The target is an RNA-binding protein of the YhbY family from Amygdalobacter, and the sequence used may be one domain of it.

Target sequence: MTSKQRAFLIKLSHTLQANCQIGKAGLVEGNLQQLDAMLDKTELVKANVLPTFDTDLRDLANEIAKDIKAEVVIVIGRKIVFYRHSKELAKKGKALVLPR

The starting design was a minibinder of 92 residues: SNKVMTLKEFKKLAKKMKKSIELAAMFLFYVVEYYGGPPVDKNDPDAIAEALAAQKMTTAQVRFILEDIRPQLPAEDQELVDELLELVDEAD

Structure prediction before any mutation:
């Protein structure tokens, strides 16, 4: 992901609601499936890390992104923004067009 | 110390920050997401400076953002963050 593409995704994230919650249980199979499905539907997801999950949030973001083959856009406070190209949206002509 | 930065000081920051669109985007996202500032949908240094001044950002707040985003940026942008931190120190 280029600096230009990342900046574009950050700007799109301004109006997103944090509709995905990540907790300690959320690193188990079921909760990663939810994030995976949301990325397929929207390509760009703002997630909130629950306050009871005490961990290094940048390391957590990178581990999750590796597991689900996503990119980390930005980590701010307890929020993480993920991006992943969706083949389903691309088939419908609705995938995000990232700047070159 | 910790003081509310002036519009003139924010103009200096914004001019340097513009050298990296990724850095500027992360910084502005932080202002909106963490401090509740208004969204700035422009790559214009004057618009950025006006938004930061309107939010009455302090030297401590600007330093905190810069230090938090620094490890998320490429090495060349990390050098630019260090230059921005020097401007914050001069304003202090």
């Amino acid at each position: 992901m280029t600096s230009k593409q990342r900046a574009f995704l950050i700007k799109l994230s301004h109006t997103l609601q944090a509709n995905c919650q990540i907790g300690k249980a959320g690193l188990v199979e079921g909760n990663l499936q939810q994030l995976d499905a949301m990325l397929d539907k929207t390509e760009l997801v703002k997630a909130n890390v629950l306050p009871t999950f005490d961990t290094d949030l940048r390391d957590l973001a990178n581990e999750i992104a590796k597991d689900i083959k996503a990119e980390v856009v930005i980590v701010i406070g307890r929020k993480i923004v993920f991006y992943r190209h969706s083949k389903e949206l691309a088939k419908k002509g609705k995938a995000l067009v990232l700047p070159r | 110390s910790n003081k509310v930065m002036t519009l003139k000081e924010f103009k200096k920051l914004a001019k340097k920050m513009k050298k990296s669109i990724e850095l500027a985007a992360m910084f502005l996202f932080y202002v909106v997401e963490y401090y509740g500032g208004p969204p700035v949908d422009k790559n214009d240094p004057d618009a950025i400076a006006e938004a930061l001044a309107a939010q009455k950002m302090t030297t401590a707040q600007v330093r905190f953002i810069l230090e938090d985003i620094r490890p998320q940026l490429p090495a060349e942008d990390q050098e630019l963050v260090d230059e921005l931190l020097e401007l914050v120190d001069e304003a202090d």

The site combined a helical face of the target, running from S3 to H14, with strand residues that included K46, I74, V75, I76 and K79. Nonpolar side chains lay in the middle, with basic ones around them. The binder laid its second helix across this surface, while its fourth helix reached the target's R6, R58 and V75. All structures and outcomes here were computed, and none was confirmed by experiment.

Each step was compared with the incumbent, the best design up to that point, and every change refers to a binder position.

Where E33Q was made, the binder's predicted affinity dropped steeply. E33, on the second helix, had formed salt bridges with the target's K46 and K79 and rested against I76. Glutamine kept the size but removed the charge, and the variant could not be placed reliably on the target, suggesting that the attraction to the lysines mattered.

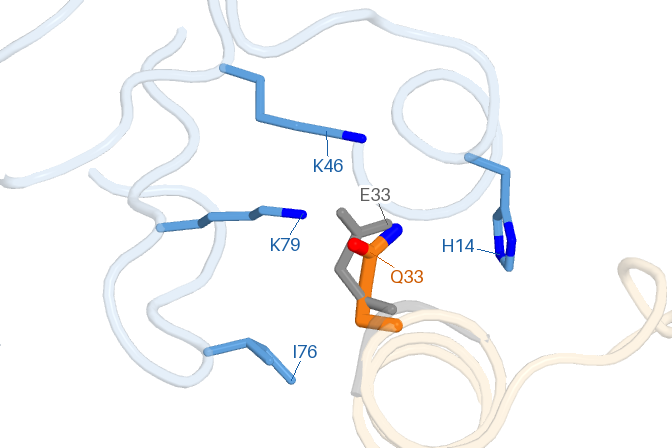
E33Q overlaid on the earlier pose near target H14, K46, I76 and K79, with the old side chain gray, the new one orange and target residues blue. The close-ups each come from a single predicted structure, whose polar contacts are dashed; the discussion ignores those that don't recur across predictions.

With K42F, the modelled affinity stayed about where it was. The lysine, in a binder loop, had made no consistent contact, whereas phenylalanine lay against the target's K11. The added contact brought no evident benefit, and the starting design remained the incumbent.

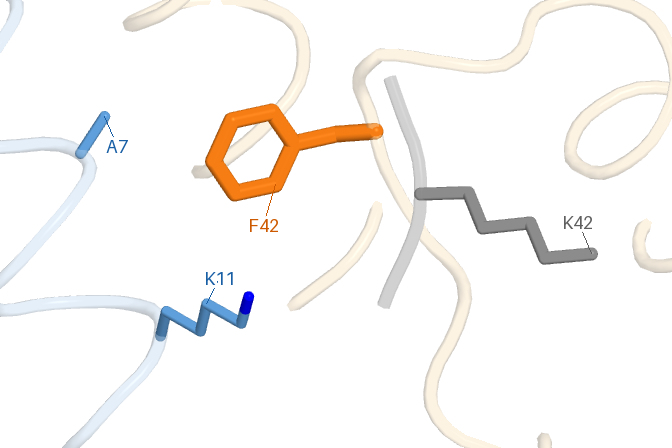
K42F beside target A7 and K11, with the old binder overlaid on the new pose.

Per the model, A25E/E33R/D68E probably impaired recognition of the target severely. No dependable binding arrangement emerged. A25 had sat against the target's A7 and I10, an awkward place for a larger, charged group, and E33R put a positive charge where the target offered lysines. D68E lengthened the fourth-helix acid that had paired with target R58. The damage could not be assigned to any one change.

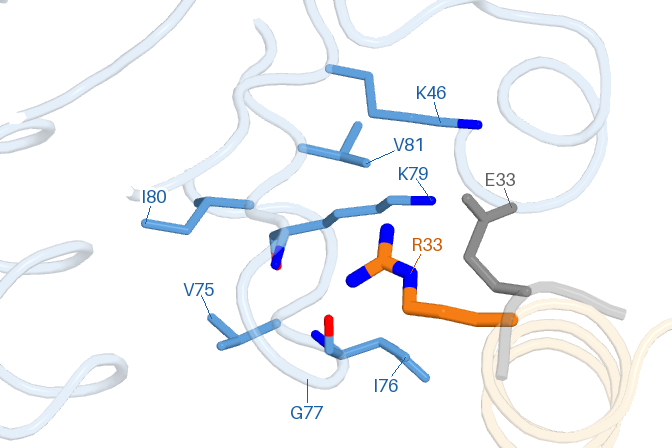
E33R overlaid on the earlier pose, near target K46, I76 and K79.

The status of M26D/F29L/D68W was a predicted affinity far below the incumbent's. On the second helix, M26 had touched the target's R6, I10 and I74, while F29 had spanned I10, S13, H14, I74 and I76. The variant brought a charge to this largely nonpolar patch, removed the ring and gave up the acid facing target R58. Any of these could explain why its position on the target became uncertain.

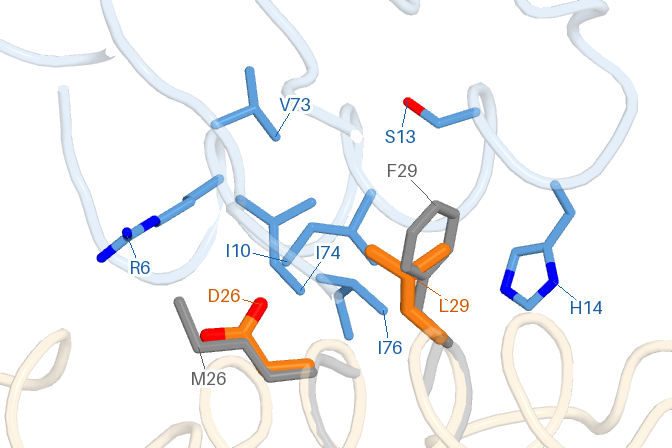
F29L and M26D overlaid on the earlier pose, near target R6, I10, H14, I74 and I76.

Where Y30K was made, the expected affinity fell sharply. The tyrosine had leaned on the target's I76 from the second helix, and without it the model found no convincing complex. Lysine probably covered the isoleucine less well than a ring, and it added positive charge near an already basic surface.

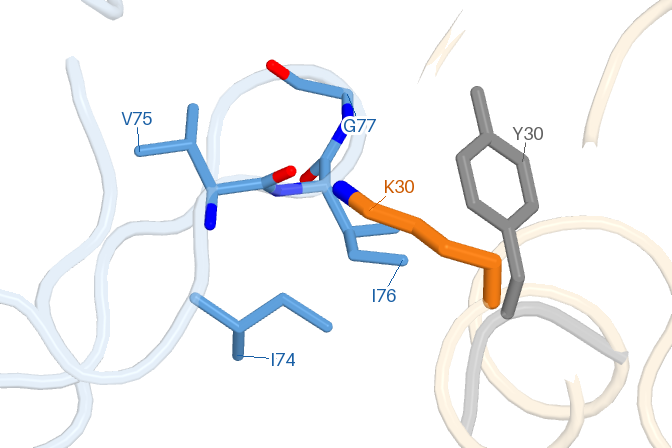
Y30K overlaid on the earlier pose, beside target I74, V75, I76 and G77.

With E33I, the computed affinity for the target fell a long way, and the docking was unreliable. Isoleucine could in principle have kept the contact with target I76, but it offered nothing to K46 or K79. Nonpolar contact alone seemed a poor replacement for the salt bridges.

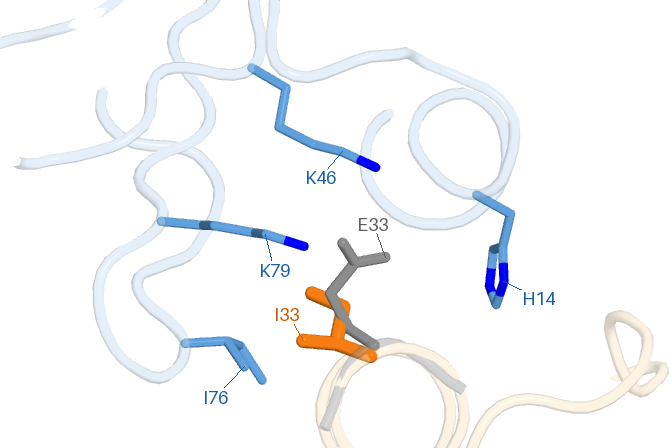
E33I overlaid on the earlier pose, near target K46, I76 and K79.

Per the model, E33W probably weakened recognition greatly. The bulky indole could not pair with the target's lysines as glutamate had, and again no trustworthy complex appeared. Amide, branched and aromatic replacements had now fared alike, pointing to the negative charge as the ingredient they all lacked.

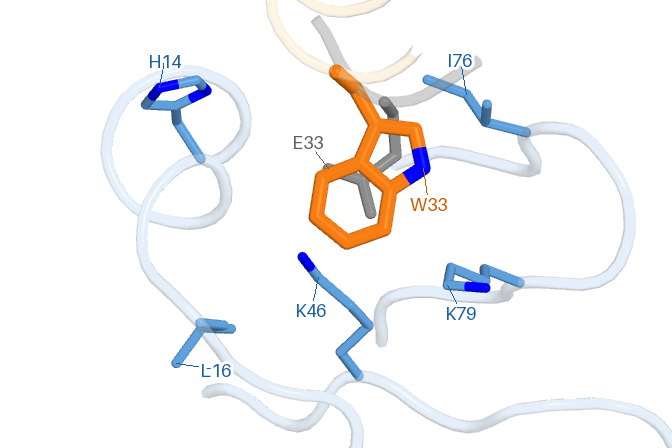
E33W with target H14, L16, K46, I76 and K79.

For F29Y/V32Q/K42F, predicted affinity improved over the incumbent. Y29 kept the contacts of the phenylalanine and added a hydrogen bond to the target's K46, as a hydroxyl at the edge of a nonpolar patch can. Q32 lay against target H14, as valine had, and F42 only grazed A7. Elsewhere, the binder's Y34 came to rest on I76, while its M26 lost contact with R6.

The new hydrogen bond was a plausible source of the gain, particularly as K42F alone had been neutral, but F29Y was not tested separately. All three changes were carried forward.

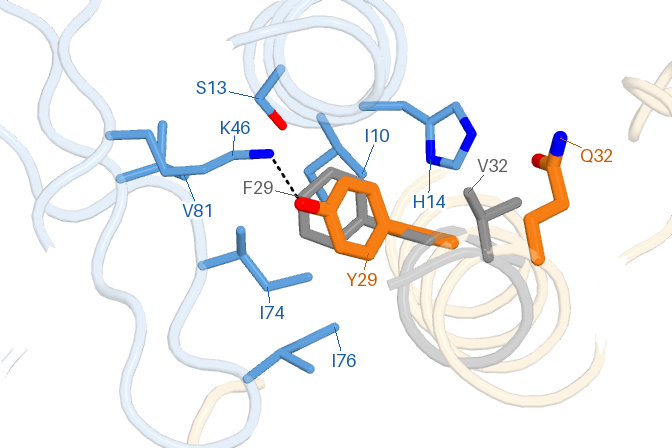
F29Y and V32Q with target I10, S13, H14, K46, I74 and I76.

Where I21N/Y29G/L73Q was made, predicted affinity plunged, and the binder had no well-defined placement. I21, on the second helix, had touched the target's S3 and A7, while the binder's loop residue L73 had only brushed R6. Glycine at 29 removed a broadly contacting ring and its bond to target K46, and may also have loosened the helix. That was a likely cause, though the two polar substitutions could have contributed.

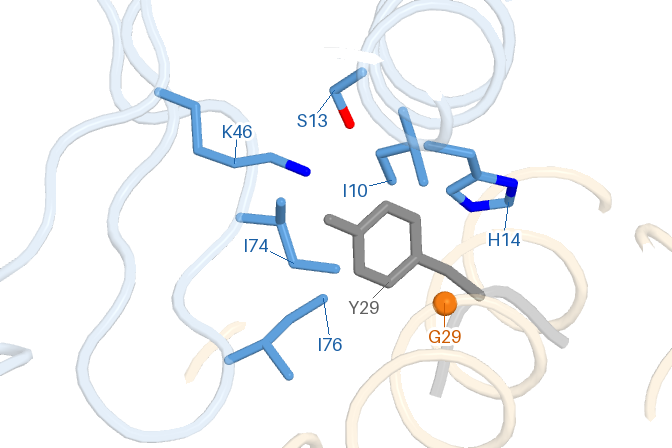
Y29G with target I10, S13, H14, K46, I74 and I76.

With A25L/Y29I/Q72E, the modelled affinity fell heavily, leaving no credible arrangement to inspect. Leucine may have crowded the target's A7 and I10, and isoleucine lacked the tyrosine's ring and hydroxyl. Q72, on the fourth helix, had hydrogen-bonded to the backbone of target V75, and glutamate's side chain cannot donate such a bond. These effects could not be separated.

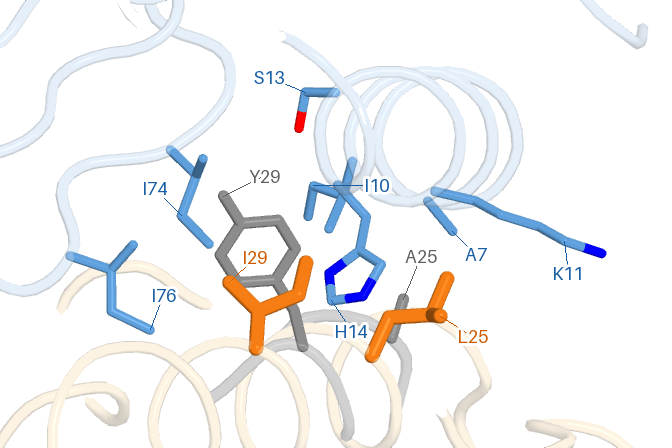
Y29I and A25L with target A7, I10, H14, I74 and I76.

Per the model, A25G probably impaired recognition. Alanine had fitted against the target's A7 and I10, whereas glycine kept only a faint touch on I10. The binder's I21 also lost contact with target S3, although M26 regained R6. The methyl group presumably filled a small space and helped keep the helix ordered, so alanine stayed.

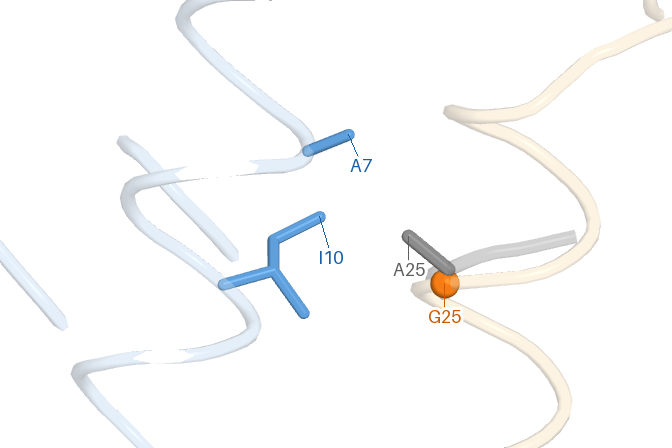
A25G beside target A7 and I10.

The status of E22D/Y30W/Q32M was a predicted affinity greatly diminished versus the incumbent. E22, on the second helix, had hydrogen-bonded to the target's S3 and formed a salt bridge with R6, partners that the shorter aspartate might struggle to reach. Tryptophan added bulk at target I76, and methionine replaced the amide beside H14. The complex could not be modelled with confidence, and no single change could be blamed.

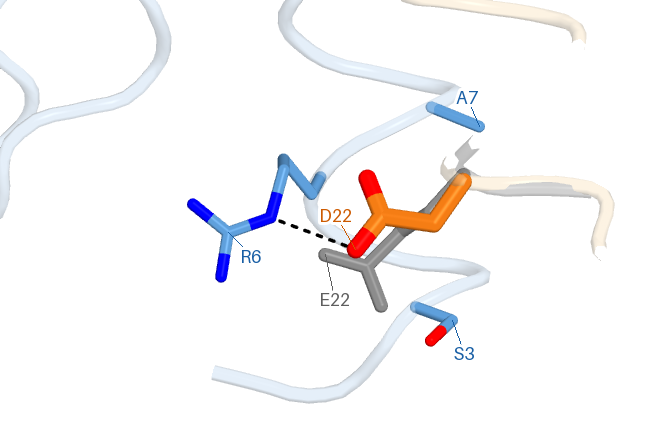
E22D with target S3, R6 and A7.

Where L52A was made, the binder's predicted affinity climbed. Position 52, on the third helix, had no persistent contact with the target as either leucine or alanine, so the contacts did not explain the gain. The smaller side chain may have altered how the binder's own helices fitted together. L52A joined the incumbent.

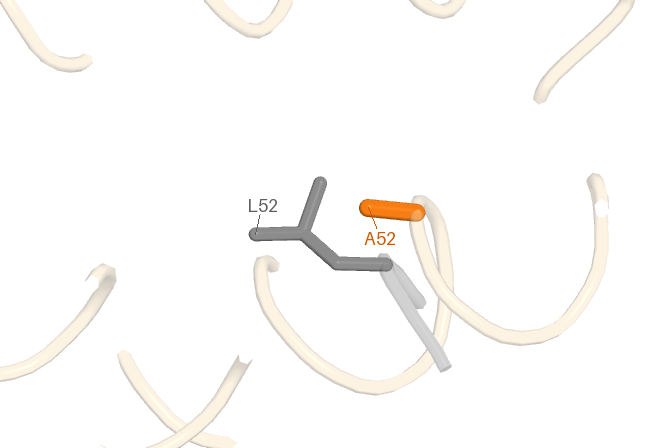
L52A, with no target residue near enough to be drawn.

With M26Y, the computed affinity fell markedly. Tyrosine kept methionine's contacts with the target's I10 and I74 and added a hydrogen bond to the backbone of target V73. However, the backbone hydrogen bond from the binder's Q72 to target R6 disappeared. The rigid ring may have displaced neighbouring parts of the interface that flexible methionine had accommodated, so M26 was retained.

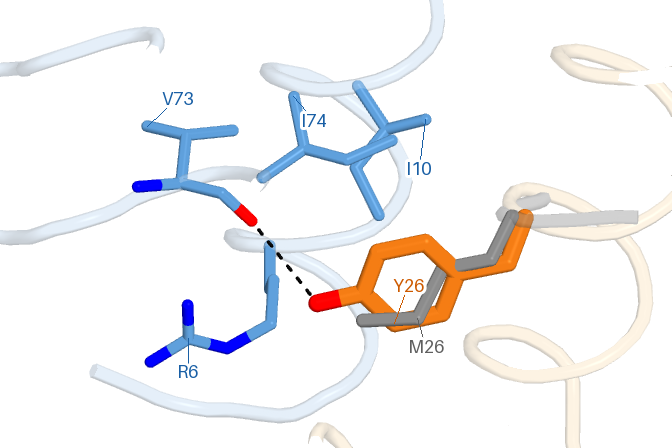
M26Y with target R6, I10, V73 and I74.

Per the model, L28V probably enhanced recognition by a wide margin. Neither side chain made lasting contact with the target, but position 28 lay on the second helix, and its neighbours responded. The binder's Y30 gained a hydrogen bond to the backbone of target V75. E33 recovered its contact with I76 and its salt bridge to K79, both of which had lapsed since the start. The smaller residue may have let the helix seat more favorably, and this variant became the incumbent.

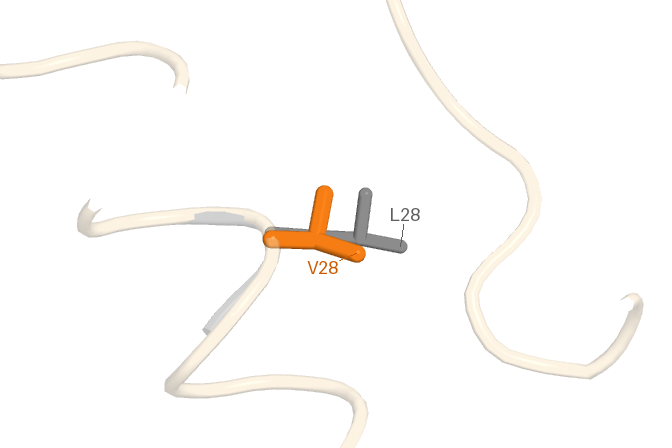
L28V, with no target residue near enough to be drawn.

For Q32R, predicted affinity was about level with the incumbent's. By then Q32 both touched and hydrogen-bonded to the target's H14, and arginine did the same, while the binder's I21 picked up a contact with target K4. Either long polar side chain appeared to suit the histidine, and glutamine was kept.

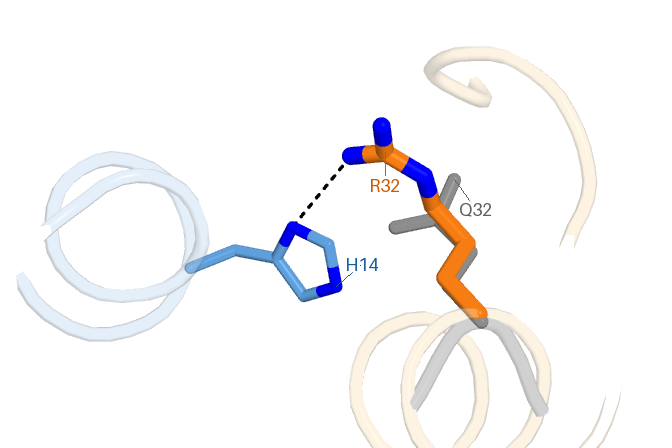
Q32R beside target H14.

Where E22I was made, the expected affinity slipped. Isoleucine still lay against the target's S3 and R6, but the hydrogen bond to the serine and the salt bridge to the arginine were gone. Covering these residues apparently did not replace pairing with them, and glutamate stayed.

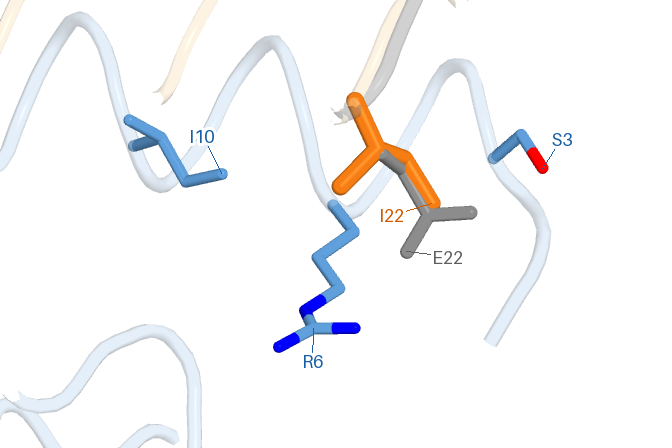
E22I with target S3, R6 and I10.

The best design overall carried L28V/F29Y/V32Q/K42F/L52A. It had a confidently modelled interface and was predicted to bind far better than the starting design.

Final sequence: SNKVMTLKEFKKLAKKMKKSIELAAMFVYYVQEYYGGPPVDFNDPDAIAEAAAAQKMTTAQVRFILEDIRPQLPAEDQELVDELLELVDEAD

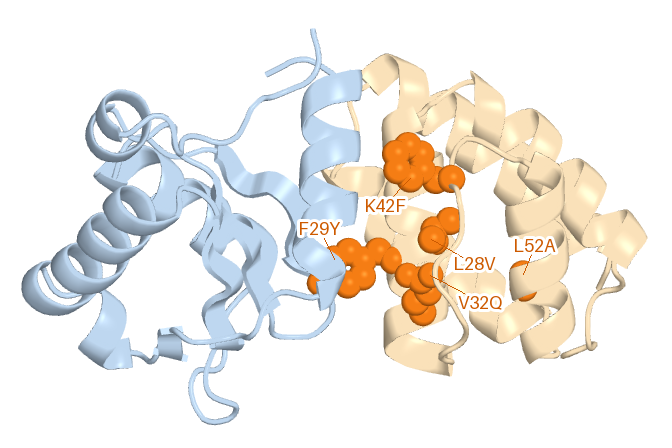
The whole final complex, with the target pale blue, the binder pale orange and the side chains that differ from the start shown as orange spheres.

The predictions favored a binder helix with a nonpolar centre and an acid toward each end. Glutamate at 22 paired with the target's S3 and R6, and glutamate at 33 with K79. Between them, the preferred residues were alanine at 25 against A7 and I10, methionine at 26 against I10 and I74, and tyrosine at 30 against I76 and the V75 backbone. Tyrosine at 29 spanned the central patch and reached K46, while glutamine or arginine at 32 suited H14.

The binder's I21, Y34, F42, P71 and Q72 completed the interface, though none was shown to be essential. Smaller residues at 28 and 52 were also favored despite making no steady contact, so the binder's own packing deserves attention.

The predictions argued against removing either acid, placing lysine at 30 or tyrosine at 26, and trimming 25 to glycine. Losing the ring at 29 also looked harmful, although it was only tested alongside other changes. An extra contact or hydrogen bond was no guarantee of better predicted binding, especially when an existing one was lost.